Mutating a minibinder against a muconolactone isomerase domain-containing protein

The target is a muconolactone isomerase domain-containing protein from Nitrososphaera.

Target sequence: MGAHLSCMLYLVIDAVKLEFVSPDLAVAQMKMLQQTFSIYRELKEQGKLKFAYAFADSPGGIMVLDVASNEELQQTLFLLPSMPLVNRTVRPLTEIKQVEDLITELESIVSSMPRTPGEKKPPSS

Starting binder: GETFEEVKEFYKELLEKSKSITLKNVDKALKEGKISSSVAKLAKKTFNFFLNNPEVLAPEFLAAEKQGEGSDFAIKFKLFMSFLYSFIKGEIN

Here is the predicted structure of the unmutated complex.
């Protein structure tokens, strides 16, 4: 066990929505974004941020966070200065292997289910 | 009404007066296991960002005052500040 041991992965999708109603608001929003990118670098050094990429065609980006709990996720996301600037979607992630294992289990269950009276049961694989 | 510079100075003074209490509350939350070391560092970094850039608070305040409280930015900014404020309690008059 390490000091940063984490076991929960989250995809965070941020669509940046800037309001340029005044030069002062625009500068403030830019400073908040710049600070957020500085924080990303620190989170990456801590092992809390696995990947971050900007959209090539629009303001925004994604990041993958590796955190210990839902509480840590909320605290991390709500302390980012970008929080008021983004429309955010959060998706929990799991390893592909776990989905493969689930699909295999479901296939087995479905293949063993009755279909209609008189229908031949498929051979077991 | 209040000018941009007056609002900026108000927030700067508020944050300066709150600095020692805010840092103490973050350290306490960390020692009590309520937040991780990563979150504690982040809370301090975000607080210091606003302390060093108080002007970023003023445009949100002026926009909400002039445009009403319903703008998407103003609502989200109030939520952001409310969460950050949970670490700052013991605030200024």
């Amino acid at each position: 066990m390490g000091a940063h041991l984490s076991c929960m992965l989250y995809l965070v999708i941020d669509a940046v929505k800037l309001e340029f109603v005044s030069p002062d608001l625009a500068v403030a929003q830019m400073k908040m974004l710049q600070q957020t990118f500085s924080i990303y670098r620190e989170l990456k050094e801590q092992g809390k941020l696995k990947f971050a990429y900007a959209f090539a065609d629009s303001p925004g980006g994604i990041m993958v966070l590796d955190v210990a709990s839902n509480e840590e996720l909320q605290q991390t996301l709500f302390l980012l200065p970008s929080m008021p600037l983004v429309n955010r979607t959060v998706r929990p992630l799991t390893e592909i292997k776990q989905v493969e294992d689930l699909i295999t289990e479901l296939e087995s269950i479905v293949s063993s289910m009755p279909r209609t009276p008189g229908e031949k049961k498929p051979p077991s694989s | 009404g209040e000018t941009f510079e007056e609002v900026k100075e108000f927030y700067k003074e508020l944050l300066e007066k709150s600095k020692s209490i805010t840092l103490k509350n973050v350290d306490k939350a960390l020692k009590e296991g309520k937040i991780s070391s990563s979150v504690a560092k982040l809370a301090k970094k975000t607080f210091n960002f606003f302390l060093n850039n108080p002007e970023v608070l003023a445009p949100e305040f002026l926009a909400a005052e002039k445009q009403g409280e319903g703008s998407d930015f103003a609502i989200k900014f109030k939520l952001f500040m409310s969460f950050l404020y949970s670490f700052i309690k013991g605030e200024i008059n």

All structures here are computed, and every effect on binding is a prediction that no experiment has checked.

Problem. In the starting binder, our current lead, Lys45 forms a salt bridge with target Glu42, hydrogen-bonds to target Ser38 and rests against target Ile39. Binder Phe77 contacts target Met32 and Pro84. What does Lys45Tyr + Phe77Leu do?

Solution. It is predicted to impair binding. Tyr45 lies against target Gln35, Ser38 and Ile39 without either polar bond, and Leu77 keeps only Pro84. Losing the charge pair may matter, although binder Lys41 now bridges to Glu42 and either mutation could be responsible.

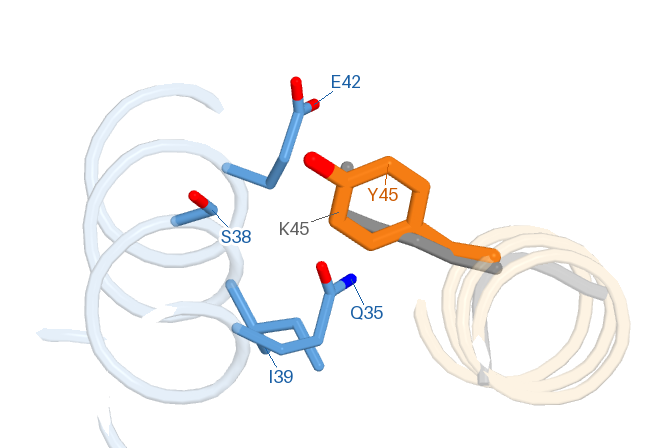
Lys45Tyr near target Gln35, Ser38, Ile39 and Glu42, with the old side chain gray, the new one orange and target residues blue. The close-ups each come from a single predicted structure, whose polar contacts are dashed; the text follows the consensus of the predictions, so the two can differ.

Problem. Phe73, in the binder's fourth helix, contacts target Leu25, Pro84 and Leu85. How does Phe73Leu compare?

Solution. Predicted binding is essentially unchanged, so the lead stays. Leu73 leaves all three partners and touches target Glu19, suggesting that the ring's contacts contribute little.

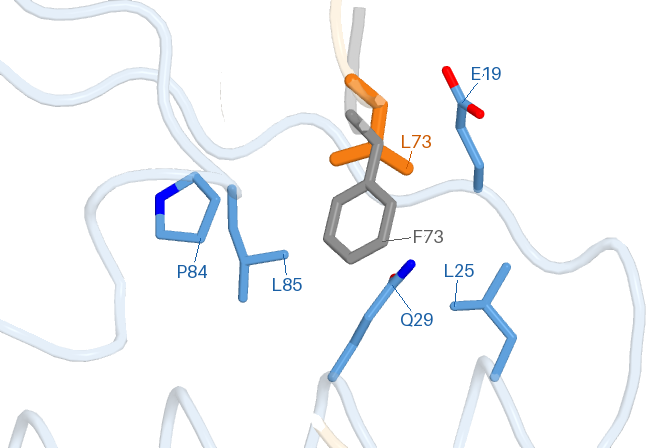
Phe73Leu with target Glu19, Leu25, Pro84 and Leu85.

Problem. Binder Phe80 covers target Phe78, Leu79, Pro81, Met83 and Pro84. What if it changes along with Phe73, in Phe73Met + Phe80Leu?

Solution. This mutant is expected to bind about as well as the current lead. Met73 retains target Leu25, while Leu80 retains Met83 and Pro84. Smaller hydrophobic side chains apparently cover enough of this nonpolar surface.

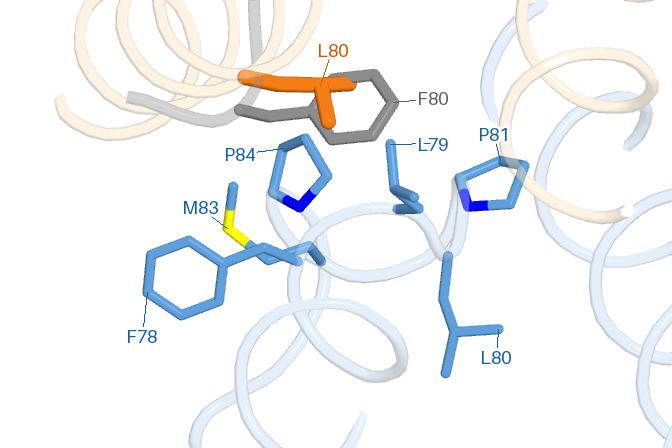
Phe80Leu with target Phe78, Leu79, Pro81, Met83 and Pro84.

Problem. In the binder's second helix, Val39 sits against target Gln75, and Lys45 pairs with target Glu42. What follows from Val39Ser + Lys45His?

Solution. The pair is expected to reduce affinity. Ser39 hydrogen-bonds to target Gln75 and His45 to target Gln35, but the salt bridge disappears, as does binder Ser36's bond to target Glu72. Histidine, shorter than lysine and usually neutral, is probably a poor substitute, though the serine may share the blame.

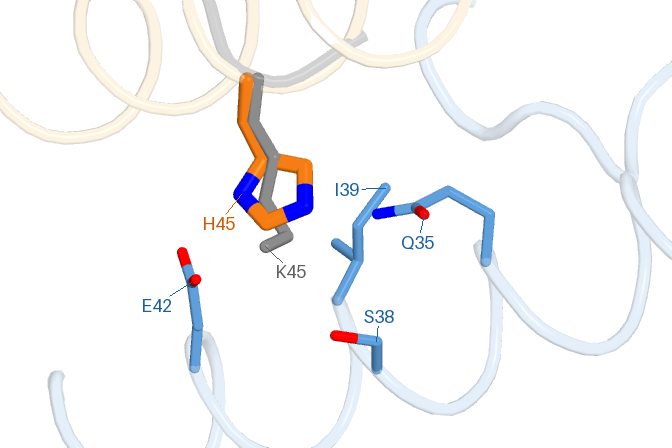
Lys45His with target Gln35, Ser38, Ile39 and Glu42.

Problem. Binder Phe49 nestles among target Lys31, Met32, Gln35 and Pro81. What is the effect of Phe49Thr?

Solution. The mutant is a poorer predicted binder. Thr49 reaches only Gln35. A short, polar side chain presumably cannot fill the space the ring occupies between the target's helix and its Pro81 loop.

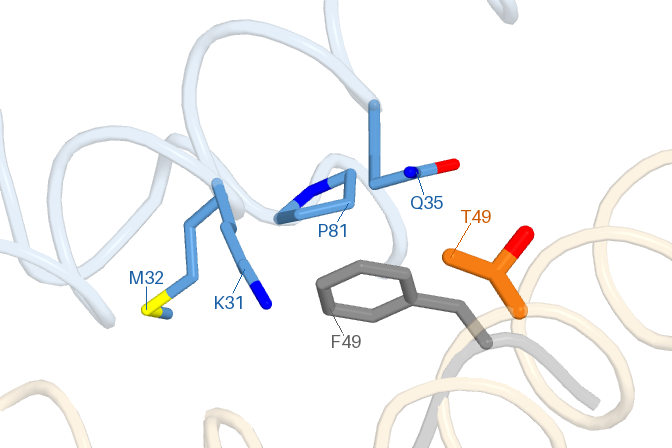
Phe49Thr with target Lys31, Met32, Gln35 and Pro81.

Problem. Binder Phe83 leans on target Gln75, Phe78 and Leu79, and Phe73 on target Leu25, Pro84 and Leu85. Where does Phe73Met + Phe83Ile land?

Solution. It is about level with the current lead in predicted affinity. Met73 touches only target Glu19 and Ile83 only Phe78, while binder Leu79 picks up target Met83. Neither ring seems essential when its replacement is hydrophobic.

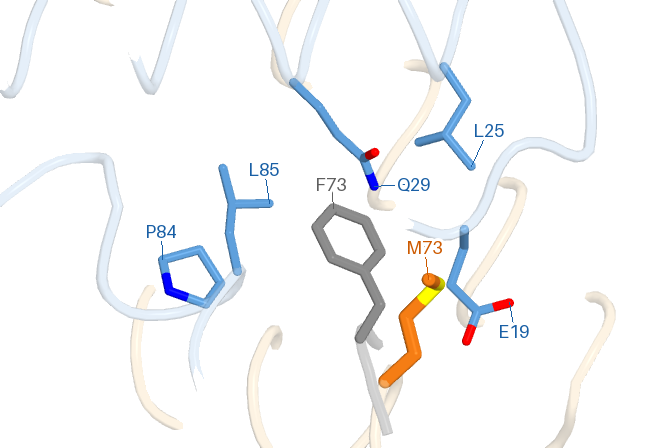
Phe73Met with target Glu19, Leu25, Pro84 and Leu85.

Problem. Return to binder Lys45 and its bonds to target Ser38 and Glu42. What does Lys45Tyr do alone?

Solution. It is predicted to impair binding severely. Tyr45 touches and hydrogen-bonds to Glu42 but loses target Ser38 and Ile39. A neutral hydroxyl apparently cannot replace a positive charge beside this carboxylate. The penalty is milder with Phe77Leu present, perhaps because binder Lys41 supplies a salt bridge in that mutant.

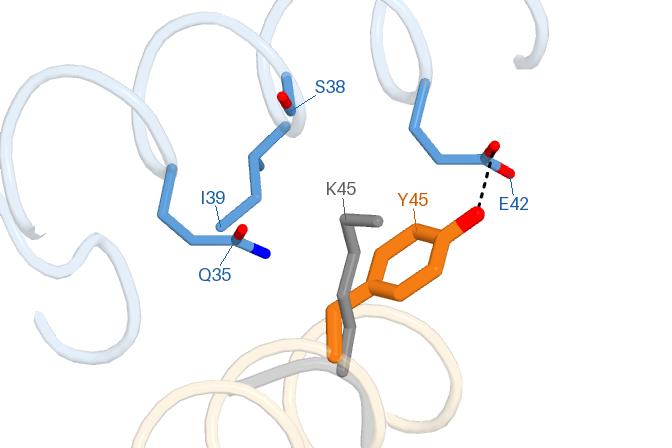
Lys45Tyr with target Gln35, Ser38, Ile39 and Glu42.

Problem. Binder Leu42 fits against target Ile39, Thr76 and Leu79. Binder Lys76 touches target Pro84 and hydrogen-bonds to Asn87 and the Val86 backbone. How does Leu42Trp + Lys76Val fare?

Solution. It is expected to be a much weaker binder, and the model cannot place it reliably, so its contacts are unknown. Tryptophan may be too bulky for leucine's niche, and valine's side chain cannot form hydrogen bonds. Either could account for the result.

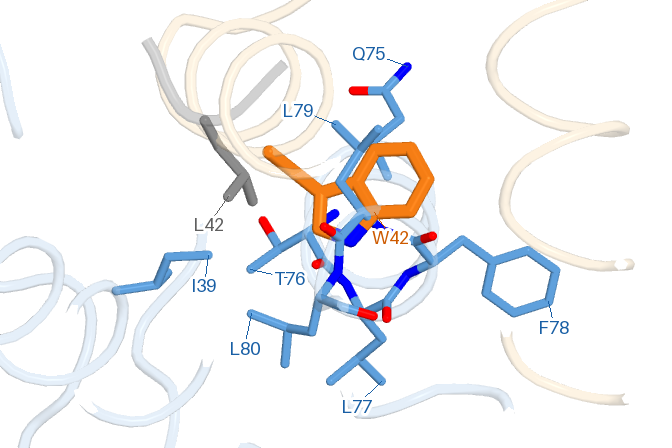
Leu42Trp laid onto the current lead's pose, with target Ile39, Thr76 and Leu79.

Problem. Binder Ser38 hydrogen-bonds to target Gln46 and touches target Lys48, while binder Phe49 lies by target Met32 and Pro81. What about Ser38Arg + Phe49Met?

Solution. These mutations are expected to reduce affinity sharply, and no trustworthy bound arrangement emerges. Arginine might crowd or repel target Lys48, and methionine might fill the ring's space poorly, but both explanations are conjecture.

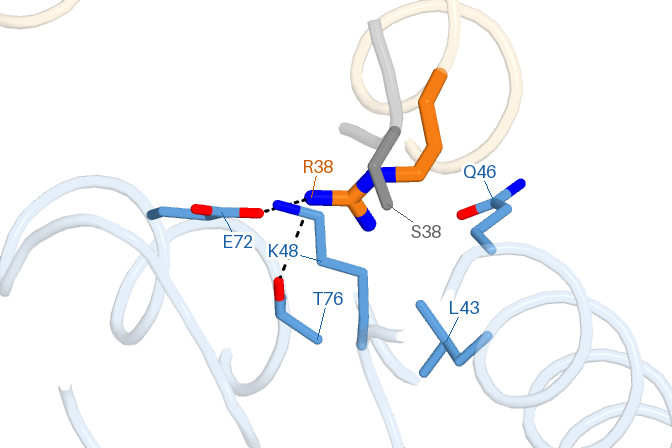
Ser38Arg with target Leu43, Gln46, Lys48, Glu72 and Thr76.

Problem. Binder Val39 makes a simple packing contact with target Gln75. What happens with Val39Gln?

Solution. The result is a far poorer predicted binder. Gln39 hydrogen-bonds to Gln75, yet binder Ser36 loses its bond to target Glu72, and binder Ala43 parts from target Leu79. The same losses accompany serine at this position, suggesting that compact, nonpolar valine seats the helix better than a polar residue does.

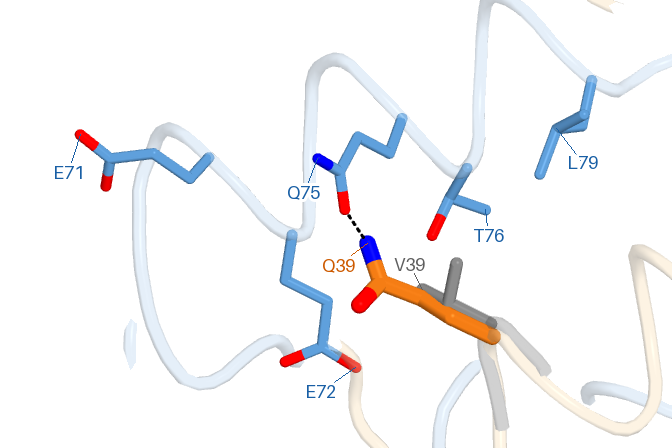
Val39Gln with target Glu72, Gln75, Thr76 and Leu79.

Problem. Ala43 and Phe87, on different binder helices, both touch target Leu79. What do you predict for Ala43Glu + Phe87Thr?

Solution. The mutant is expected to be a weaker binder. Glu43 still touches Leu79, Thr87 has no stable partner, and binder Phe73 loses its contacts. Putting a charge beside the target's leucine while removing an aromatic cover is plausibly costly, though the two effects cannot be separated.

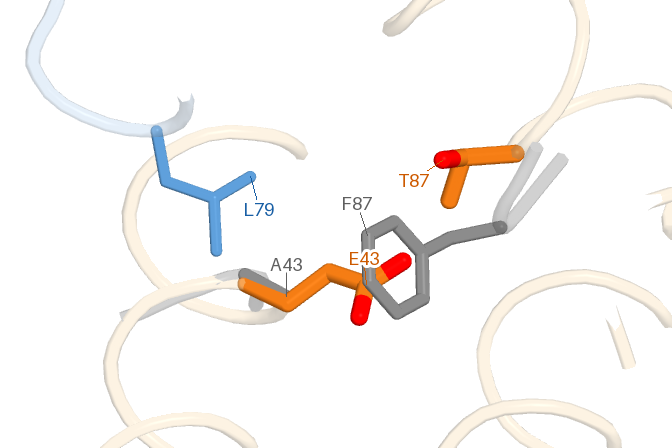
Ala43Glu + Phe87Thr with target Leu79.

Problem. Binder Lys41 only grazes target Gln46. How does Lys41Ser affect the complex?

Solution. Expected affinity hardly moves, and the current lead stays. Ser41 gains a hydrogen bond to target Glu42, but at the interface's edge such a bond may do little more than replace one with water.

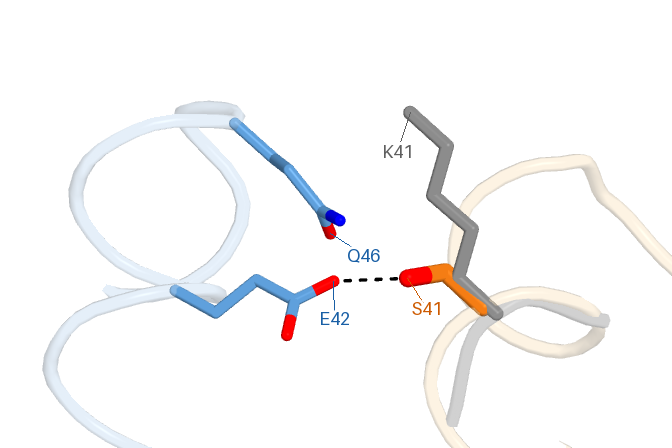
Lys41Ser with target Glu42 and Gln46.

Problem. Pro59, in the binder's third helix, contacts target Asp24, Leu25 and Ala28. What does Pro59Ala do?

Solution. It is predicted to improve binding, and this mutant becomes the current lead. Ala59 keeps Asp24 and Leu25 but loses Ala28, so its contacts do not explain the gain. Alanine restores a backbone hydrogen-bond donor that proline lacks, which may help the helix settle.

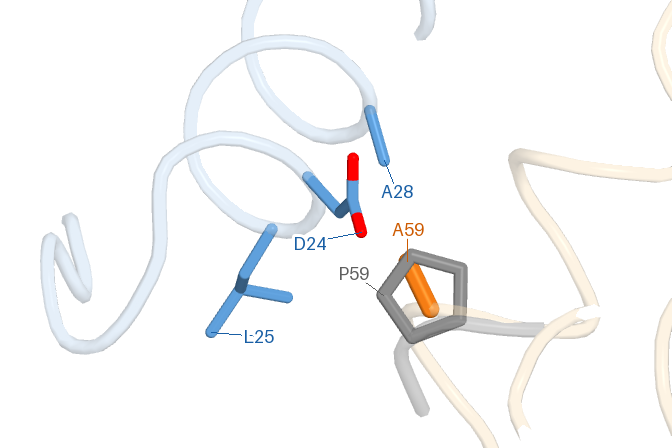
Pro59Ala with target Asp24, Leu25 and Ala28.

Problem. In the current lead, Lys45 touches target Ile39 and forms a salt bridge with target Glu42, while binder Glu60 rests on target Met32. What comes of Lys45Arg + Glu60Val?

Solution. The combination is expected to enhance affinity, and both mutations join Pro59Ala in the current lead. Arg45 keeps the salt bridge and the Ile39 contact and adds a hydrogen bond to target Ser38. Val60 still touches Met32. Arginine offers more donors along with its charge, and valine should suit methionine better than a carboxylate does, but neither mutation is tested alone.

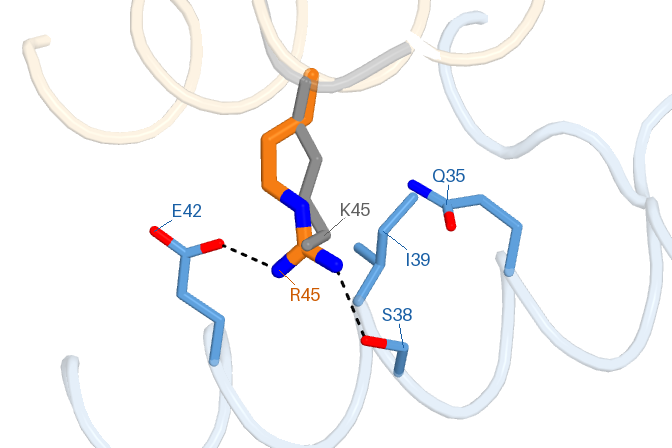
Lys45Arg with target Gln35, Ser38, Ile39 and Glu42.

Problem. Binder Lys76 touches target Pro84 and bonds to Val86 and Asn87, whereas binder Leu79 just brushes target Met83. How does Lys76Asn + Leu79Lys compare?

Solution. Predicted binding is much the same, so neither mutation is kept. Asn76 loses Asn87 but preserves the Pro84 contact and the bond to the Val86 backbone, and Lys79 remains peripheral. A neutral hydrogen-bonding side chain seems sufficient at position 76.

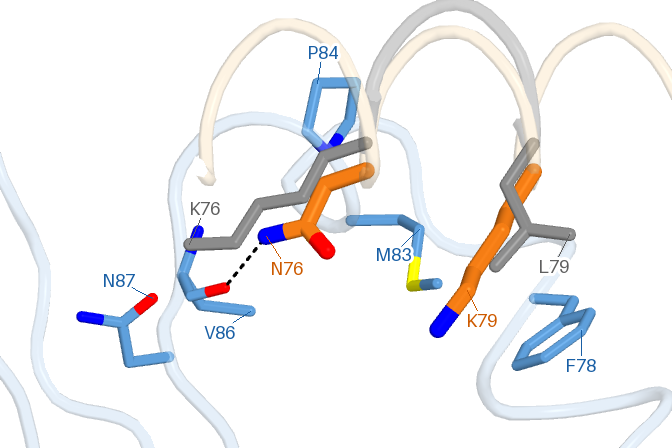
Lys76Asn + Leu79Lys with target Met83, Pro84, Val86 and Asn87.

Problem. Binder Ile21 has no lasting contact with the target, and binder Glu55 forms a salt bridge with target Lys31. What is the effect of Ile21Arg + Glu55Asp?

Solution. The mutant is a comparable predicted binder, and the current lead stands. Arg21 also finds no steady partner, Asp55 maintains the salt bridge, and binder Asn53 gains a hydrogen bond to Lys31. Either acid appears able to reach the target's lysine.

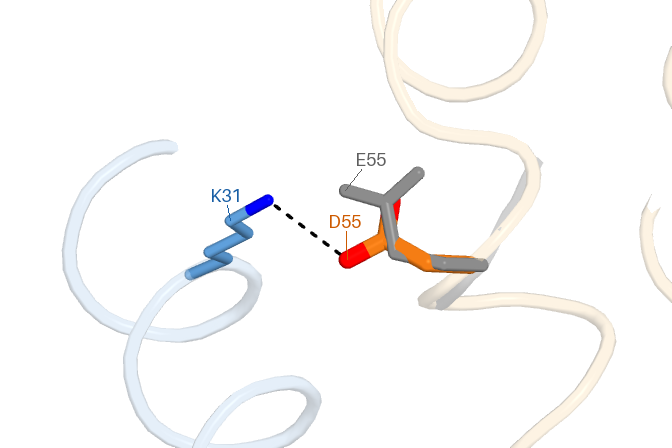
Glu55Asp with target Lys31.

Problem. Binder Ala63 touches target Leu25. What happens with Ala63Gln?

Solution. No appreciable change in affinity is predicted, and the mutation is not adopted. Gln63 still touches Leu25, and binder Ala59 also meets that leucine. There seems to be room for a longer side chain, but its amide finds no bonding partner on the target.

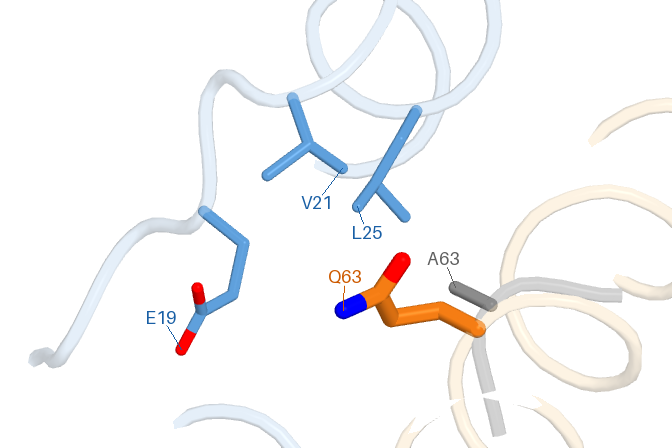
Ala63Gln with target Glu19, Val21 and Leu25.

The best design carries Lys45Arg + Pro59Ala + Glu60Val. It is expected to be a much stronger binder than the starting design, and its interface is modeled with confidence.

Final binder: GETFEEVKEFYKELLEKSKSITLKNVDKALKEGKISSSVAKLAKRTFNFFLNNPEVLAAVFLAAEKQGEGSDFAIKFKLFMSFLYSFIKGEIN

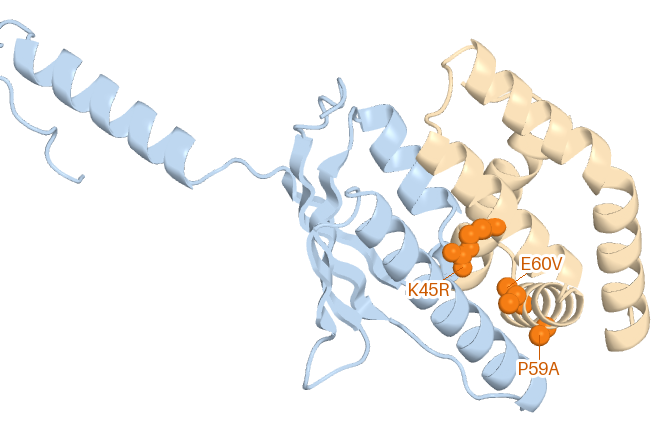
The final complex, with the target pale blue, the binder pale orange and the side chains that differ from the start as orange spheres.

What does this target want? The predictions favor a hydrophobic center with well-matched polar partners around it. Binder Leu42, Ala43, Phe83 and Phe87 surround target Leu79, whose backbone bonds to binder Thr46. Binder Phe49 fills the space by target Met32 and Pro81, and Phe80 covers target Met83 and Pro84. Positions 73, 80 and 83 tolerate smaller hydrophobic residues. Along the third helix, the best design presents small nonpolar side chains at 56, 59, 60 and 63.

Among polar contacts, the predictions favor a long, positive side chain at binder position 45 facing target Glu42, and they accept either acid at 55 facing target Lys31 and lysine or asparagine at 76 bonding to the target's Val86 backbone. They argue against tyrosine at 45, threonine at 49, proline at 59 and polar replacements for Val39, even those that add a hydrogen bond. Less certainly, because these mutations come only in pairs, they disfavor histidine at 45, arginine at 38, methionine at 49, tryptophan at 42, valine at 76 and polar or charged residues at 43 and 87.